The target is an Lcl C-terminal domain-containing protein from Alteromonadaceae.

Target sequence: MLNTALLCVVGFVSAVNAQQFCLSTAPISAPEENFLTLDNGQLLHLSTNLIWMRCAIGQEWVGESCTGEAEPYTWKQALELSVGYQFNASSNWRLPNIKELSSITERSCTRPSINTDLFPATPPDDFWTSTPSLTDAERAWVVAFFNSSNSIKEKSRTVFVRLVRTALPAERDID

Starting minibinder sequence: DDDDDDDDGEYTEESEENFQRLIELFQEFLEENGGKYSPDEQLKIFKSLMFYFHQYPGMSPEEIFSLVIESL

Predicted complex (target, then binder):
Amino acid sequence: MLNTALLCVVGFVSAVNAQQFCLSTAPISAPEENFLTLDNGQLLHLSTNLIWMRCAIGQEWVGESCTGEAEPYTWKQALELSVGYQFNASSNWRLPNIKELSSITERSCTRPSINTDLFPATPPDDFWTSTPSLTDAERAWVVAFFNSSNSIKEKSRTVFVRLVRTALPAERDID
Amino acid sequence: DDDDDDDDGEYTEESEENFQRLIELFQEFLEENGGKYSPDEQLKIFKSLMFYFHQYPGMSPEEIFSLVIESL
Repeated sequence: MLNTALLCVVGFVSAVNAQQFCLSTAPISAPEENFLTLDNGQLLHLSTNLIWMRCAIGQEWVGESCTGEAEPYTWKQALELSVGYQFNASSNWRLPNIKELSSITERSCTRPSINTDLFPATPPDDFWTSTPSLTDAERAWVVAFFNSSNSIKEKSRTVFVRLVRTALPAERDID
Repeated sequence: DDDDDDDDGEYTEESEENFQRLIELFQEFLEENGGKYSPDEQLKIFKSLMFYFHQYPGMSPEEIFSLVIESL
């Protein structure tokens, strides 16, 4: 007779499927030393003076992690969502442009291509930028957090959102 | 139209097996040949493998690996 119930064994295996892979010999593109952890699920990116939400929109910062499902949005919805968005008594949150969003990718990792200690539970999928396509008015740029690649996608498509804000002057003096 | 959205974002058991297989092939390659390639070159090979895996879900891991590695 087994000493433990079969349900215990079966239930324990079902949650461990998709794992990030990082190439340990590759240069680090978003080193942890360039980030300062702020209260309530925020990070100051020291090299850019940007403050990031650690969770994707739809998730909640709980217990030092991001819980729940990220929510996908159309490009228009993502831009409208960011207007006056309130989080941690700040209302200057916005959709990042492609350069800003690319700056937090970790190119040495895949699935997701981001440091998951800094940005836990990041979906390994497309995220909107505020950068429109210059060649196709119906499309805008995304960053794929599967592999840190950039592409243009139909604005009517729903993909994930991470918001950013420019640090206020008082916040830039943090050491 | 909708197929592009769904196919790009779906994670199936077969897709997971293919990903893990591609990573295994790459890790074996690095164990045997990594000393021949700089860190930047290894990263380029890695990014090429992930590009084909992501863009062409119908390619087998062996096809992707052969395409990328044999072009070196």

All structures and outcomes here come from a structure prediction model, and none has been tested by experiment.

## Step 1: Positions 36 and 47

With p.Lys36Asn and p.Lys47Arg, the binder is predicted to bind more tightly, and this design becomes the parent sequence. Position 36, in helix 1, has no lasting target contact in either form. In helix 2, Lys47 hydrogen-bonds to the target's Ser148 and to the backbone of Arg107 and Asn147. Arg47 keeps only the Asn147 bond but lies against Arg107, while binder Tyr11 gains contact with target Asn17. Arginines can stack their flat guanidinium groups despite their like charges, which may help here, though neither mutation is tested alone.

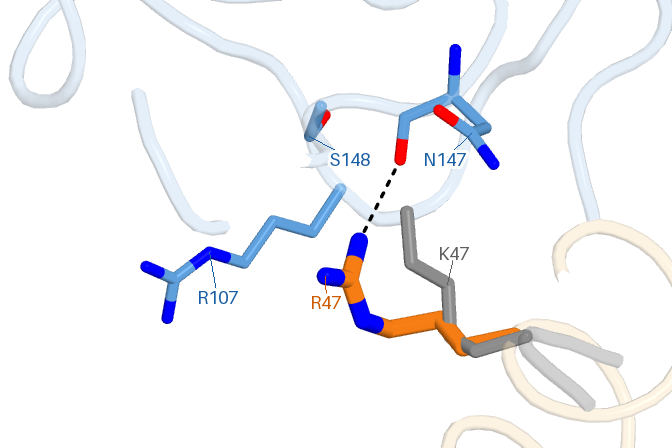
The p.Lys47Arg site, with the old side chain in gray, the new one in orange and target Arg107, Asn147 and Ser148 in blue. Throughout, dashed lines are the polar contacts of just the one model drawn; the text counts only contacts that most of the models share.

## Step 2: Positions 5, 6 and 42

The combination of p.Asp5Asn, p.Asp6Trp and p.Gln42Asn scores below the parent sequence and is dropped. The binder's N-terminal loop loses both a backbone hydrogen bond from Asp5 and a salt bridge from Asp6 to target Arg157. In helix 2, the shorter Asn42 gives up the glutamine's hydrogen bond to target Thr25 and only grazes Leu23. Any of these losses could contribute.

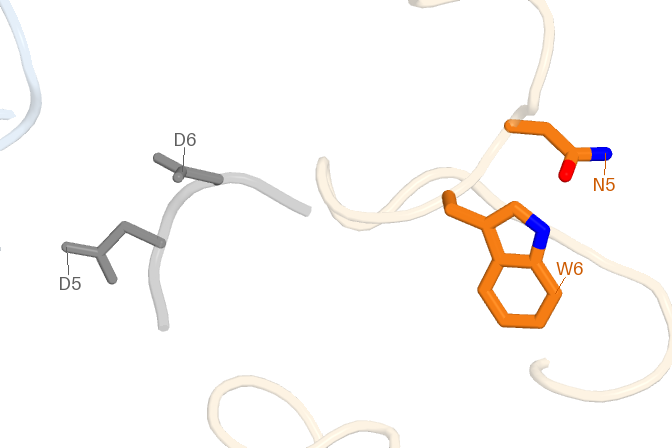
The p.Asp5Asn and p.Asp6Trp sites, with the old binder laid onto the new pose and no target residue close enough to draw.

## Step 3: Position 16

The predicted effect of p.Glu16Val is negative, so the glutamate stays. From helix 1, Glu16 forms a salt bridge with target Arg111. Valine instead touches the target's Val16 and Asn17, and the bridge between binder Asp6 and target Arg157 also disappears. A small nonpolar contact seems a poor exchange for these charge pairs.

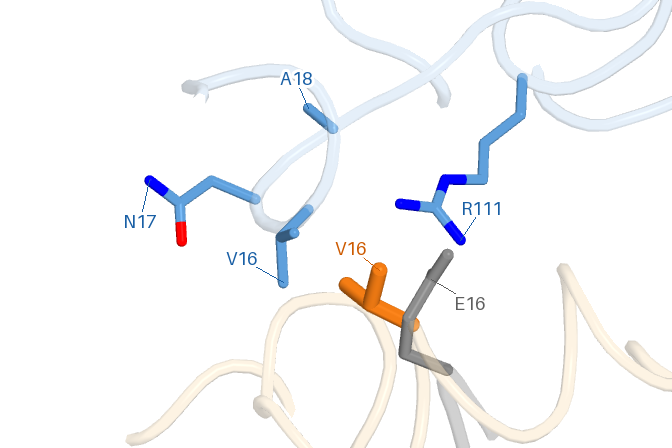
The p.Glu16Val site with target Val16, Asn17, Ala18 and Arg111.

## Step 4: Position 54

A binder carrying p.His54Tyr ranks about level with the parent sequence, which is retained. His54, in helix 2, rests against target Phe146. Tyrosine preserves that contact, reaches Ala144 and hydrogen-bonds to Asp125 and Asp126, while binder Tyr11 loses target Asn17. The new bonds may merely repay the cost of taking water away from polar groups.

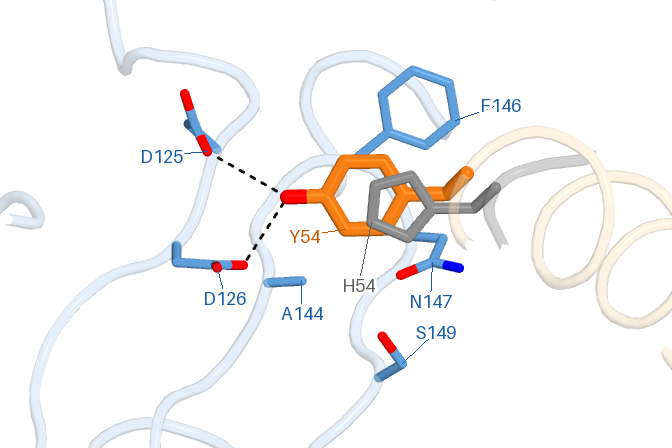
The p.His54Tyr site with target Asp125, Asp126, Ala144, Phe146, Asn147 and Ser149.

## Step 5: Position 42

The p.Gln42His variant is expected to be a stronger binder and becomes the parent sequence. Like glutamine, histidine hydrogen-bonds to target Thr25, but it also packs against that residue. Its neighbor Leu43 gains contact with target Arg107, although binder Tyr11 leaves target Asn17. A ring that offers both a polar bond and a flat packing surface probably explains the gain.

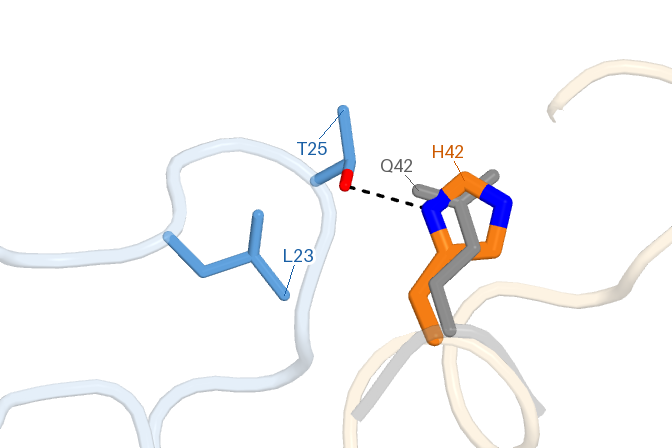
The p.Gln42His site with target Leu23 and Thr25.

## Step 6: Positions 5 and 67

Together, p.Asp5Tyr and p.Leu67Ala leave predicted binding essentially unchanged, and neither is kept. Asp5 has no persistent target contact in the current parent sequence, whereas Tyr5 lies against target Arg157 and makes a backbone hydrogen bond with it. Position 67, in helix 3, is off the interface in both forms. Contacts made by a presumably flexible tail may be worth little.

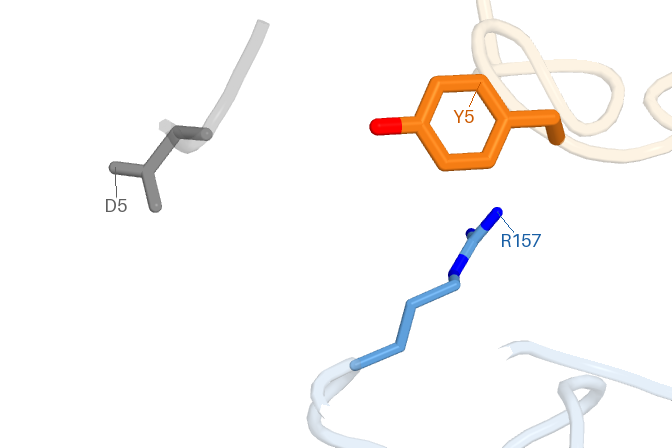
The p.Asp5Tyr site with target Arg157, the old binder laid onto the new pose.

## Step 7: Positions 9, 50 and 54

The design with p.Gly9Phe, p.Met50Leu and p.His54Tyr ranks higher, and all three mutations pass into the parent sequence. Loop position 9 makes no stable target contact before or after. In helix 2, Leu50 keeps methionine's contact with target Thr110 and adds Asn147. Tyr54 extends histidine's contact with target Phe146 to Arg111 and Asn147, while binder Phe53 loses Phe146.

Tyr54 alone made no appreciable difference in step 4, where it had partly different partners. Leucine may help seat the ring, but the share of each mutation is unresolved.

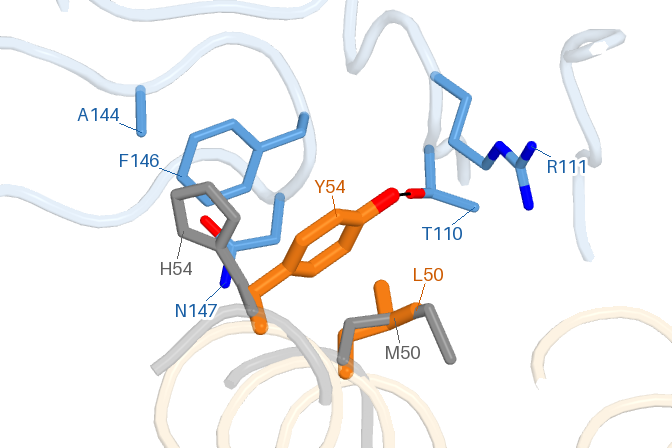
The p.Met50Leu and p.His54Tyr sites with target Thr110, Arg111, Ala144, Phe146 and Asn147.

## Step 8: Positions 19 and 43

Introducing p.Phe19Leu and p.Leu43Ile gives a design predicted to bind more weakly, and it is set aside. In helix 1, Phe19 spans the target's Phe21, Thr110 and Arg111, of which leucine reaches only Arg111. In helix 2, Ile43 retains target Ala26, Pro27 and Ser108 but loses Arg107. Binder Tyr11 picks up target Arg111. Both mutations preserve hydrophobicity, so the loss probably reflects size and shape.

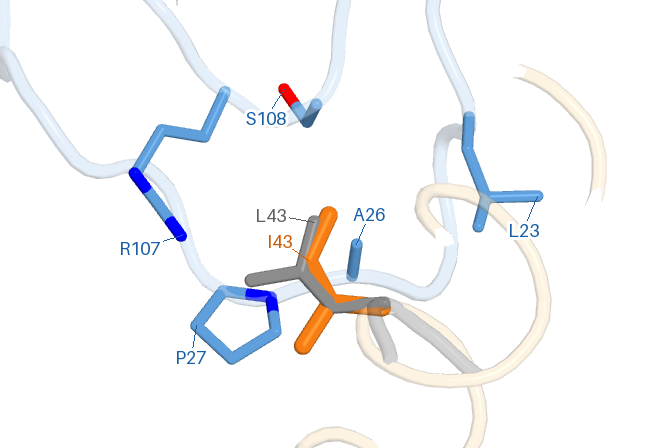
The p.Leu43Ile site with target Leu23, Ala26, Pro27, Arg107 and Ser108.

## Step 9: Positions 43, 46 and 50

With p.Leu43Val, p.Phe46Ala and p.Leu50Phe, the binder scores far below the parent sequence and is discarded. These positions line one face of helix 2, where Phe46 normally contacts the target's Phe21, Leu23, Ser108, Cys109 and Thr110. The variant cannot be placed reliably on the target, so its contacts are unknown. Shrinking two central side chains while enlarging a third plausibly spoils the fit.

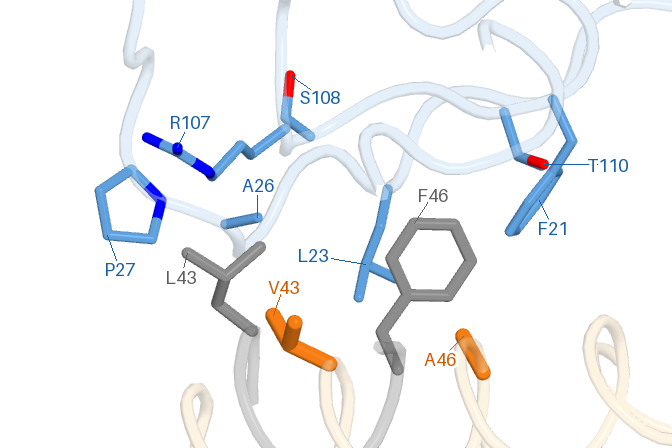
The p.Leu43Val and p.Phe46Ala sites with target Phe21, Leu23, Ala26, Pro27, Arg107, Ser108 and Thr110.

## Step 10: Positions 26 and 50

The pair p.Phe26Met and p.Leu50Lys has a strongly negative predicted effect and is not adopted. Met26, in helix 1, keeps phenylalanine's contact with target Leu23 and adds Phe21. Lys50 still touches target Thr110 and Asn147, and also hydrogen-bonds to the backbone of Arg107 and Cys109.

The pose shifts, however. Binder Gln27, Leu30 and Tyr54 gain interactions, but Phe19 leaves target Phe21, and Tyr11 and Arg47 lose their bonds to the target backbone. Burying a positive charge near the target's arginines may be costly, although Met26 could also contribute.

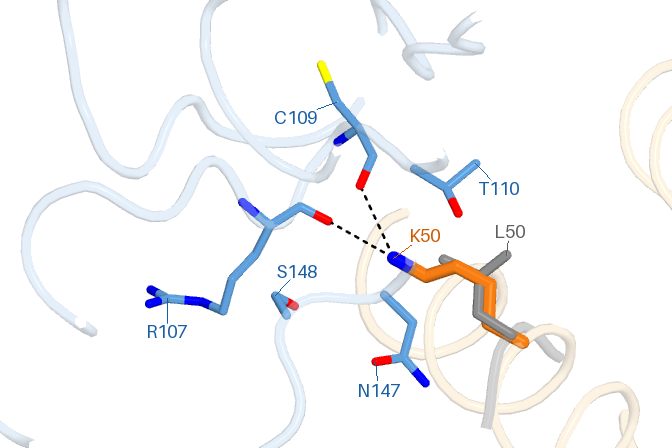
The p.Leu50Lys site with target Arg107, Cys109, Thr110, Asn147 and Ser148.

## Step 11: Position 11

On its own, p.Tyr11Phe scores about the same as the parent sequence, so tyrosine remains. This loop residue touches target Ala18 and hydrogen-bonds to the backbone of Pro124. Phenylalanine lacks the hydroxyl and loses the bond, but packs against Ala18, Arg111, Pro124 and Phe146. The wider packing appears to compensate.

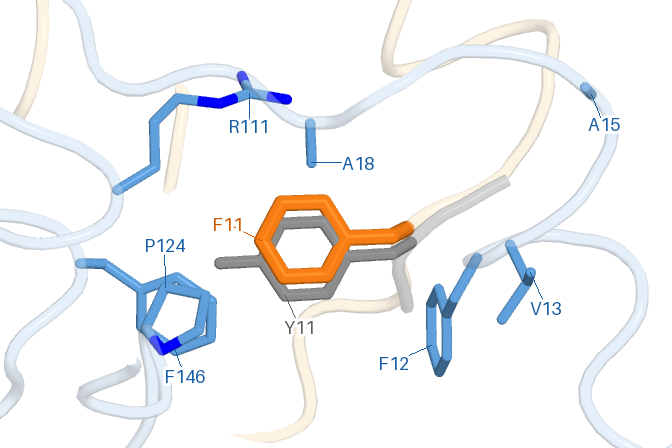
The p.Tyr11Phe site with nearby target residues, including Ala18, Arg111, Pro124 and Phe146.

## Step 12: Position 40

The predicted effect of p.Asp40Phe is neutral, and the mutation is not retained. Both side chains only brush target Pro27 from helix 2. At this edge of the interface, a large ring apparently finds little surface to cover.

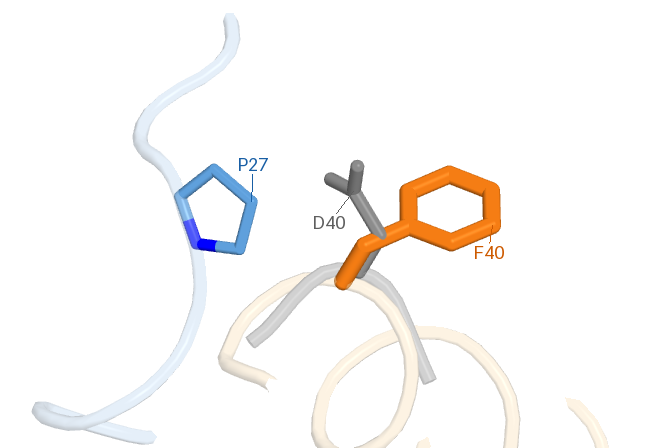
The p.Asp40Phe site with target Pro27.

## Step 13: Position 52

After p.Tyr52Leu, the ranking hardly moves and the parent sequence stands. Although position 52 belongs to helix 2, neither residue there engages the target consistently. A new contact between binder Glu16 and target Val16 brings no evident benefit.

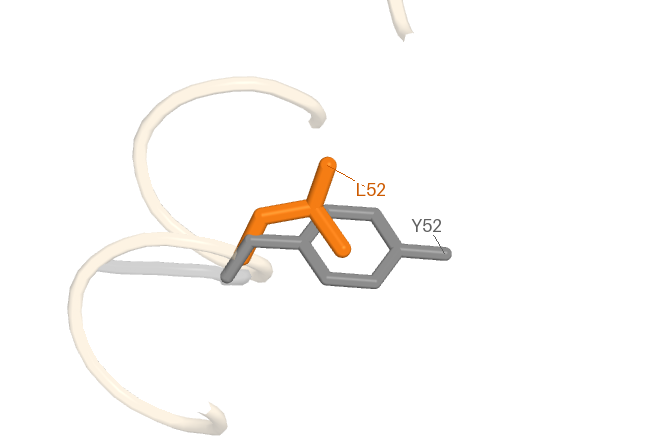
The p.Tyr52Leu site, with no target residue near enough to draw.

## Step 14: Positions 7 and 11

Combining p.Asp7Tyr with p.Tyr11Phe yields a design expected to bind about as well as the parent sequence, which stays in place. In the N-terminal loop, Asp7 skims target Lys153, and Tyr7 finds no regular partner. Phe11 again trades a hydrogen bond for packing, here against target Ala18, Arg111 and Pro124, supporting the view that either ring serves.

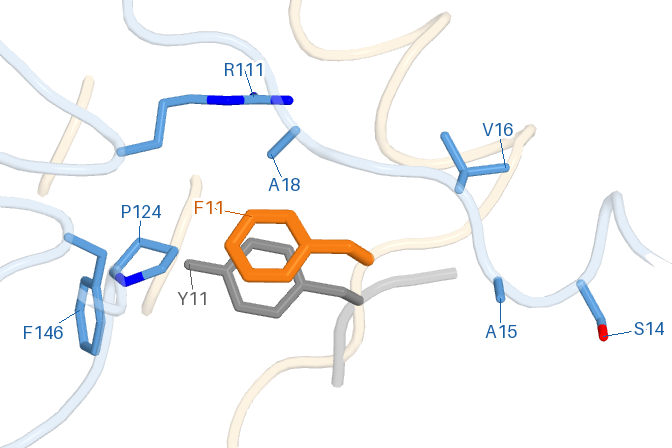
The p.Tyr11Phe site with surrounding target residues, including Ala18, Arg111, Pro124 and Phe146.

## Step 15: Positions 8, 30 and 43

A variant bearing p.Asp8Arg, p.Leu30Met and p.Leu43Ile is predicted to bind much more weakly and is rejected. Loop residue Asp8 forms a salt bridge with target Arg157. Arg8 puts a like charge there instead, though it packs against Arg157 and bonds to the backbone of Thr158. Met30, in helix 1, stays as marginal as leucine, and Ile43 keeps the same partners as Leu43.

Elsewhere, binder Gln27 and Tyr54 gain interactions, while Phe19 and His42 lose their packing against target Phe21 and Thr25, respectively. The charge reversal is a likely cause, but it is not isolated, and Ile43 also accompanied the decline in step 8.

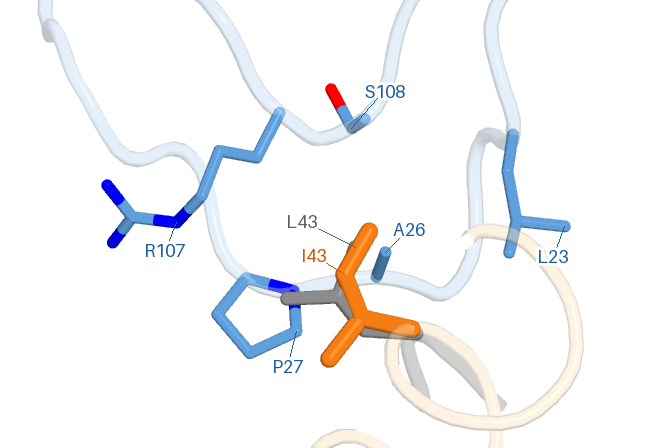
The p.Leu43Ile site with target Leu23, Ala26, Pro27, Arg107 and Ser108.

## The resulting design

The best design is the parent sequence established in step 7, carrying p.Gly9Phe, p.Lys36Asn, p.Gln42His, p.Lys47Arg, p.Met50Leu and p.His54Tyr. It ranks far higher than the starting minibinder, and its interface is predicted with confidence.

Final sequence: DDDDDDDDFEYTEESEENFQRLIELFQEFLEENGGNYSPDEHLKIFRSLLFYFYQYPGMSPEEIFSLVIESL

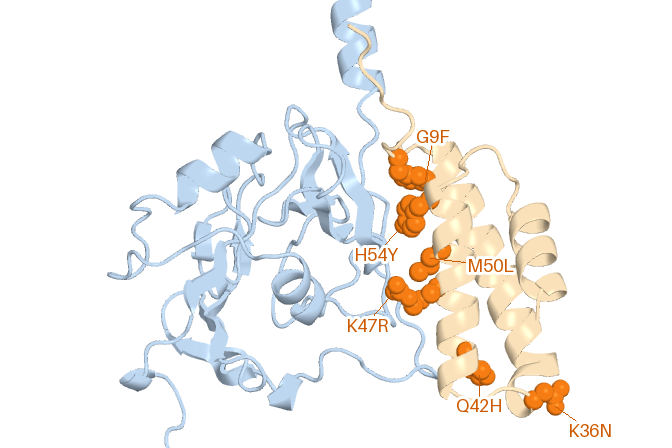
The whole final complex, with the target in pale blue, the binder in pale orange and side chains that differ from the start as orange spheres.

## What the target asks of a binder

The predictions favor a closely fitted hydrophobic face. From binder helix 1, Phe19, Ile23 and Phe26 cover the target's Phe21 and Leu23. From helix 2, Leu43, Phe46 and Leu50 follow the target segment from Arg107 to Thr110, flanked by Pro39 against target Pro27 and Tyr54 against target Phe146.

Around this face, the favored binder has acidic residues at 8 and 16 to pair with target Arg157 and Arg111, and histidine at 42 to bond and pack with target Thr25. Arginine at 47 fits beside target Arg107 despite its charge, and position 11 accepts tyrosine or phenylalanine. Positions 7, 40, 52 and 67 appear tolerant of the substitutions tried.

The predictions argue most directly against losing the acid at 16. From combined mutations, they also caution against shrinking Phe19 or Phe46, placing a β-branched residue at 43, putting lysine or phenylalanine at 50, and reversing the charge at 8.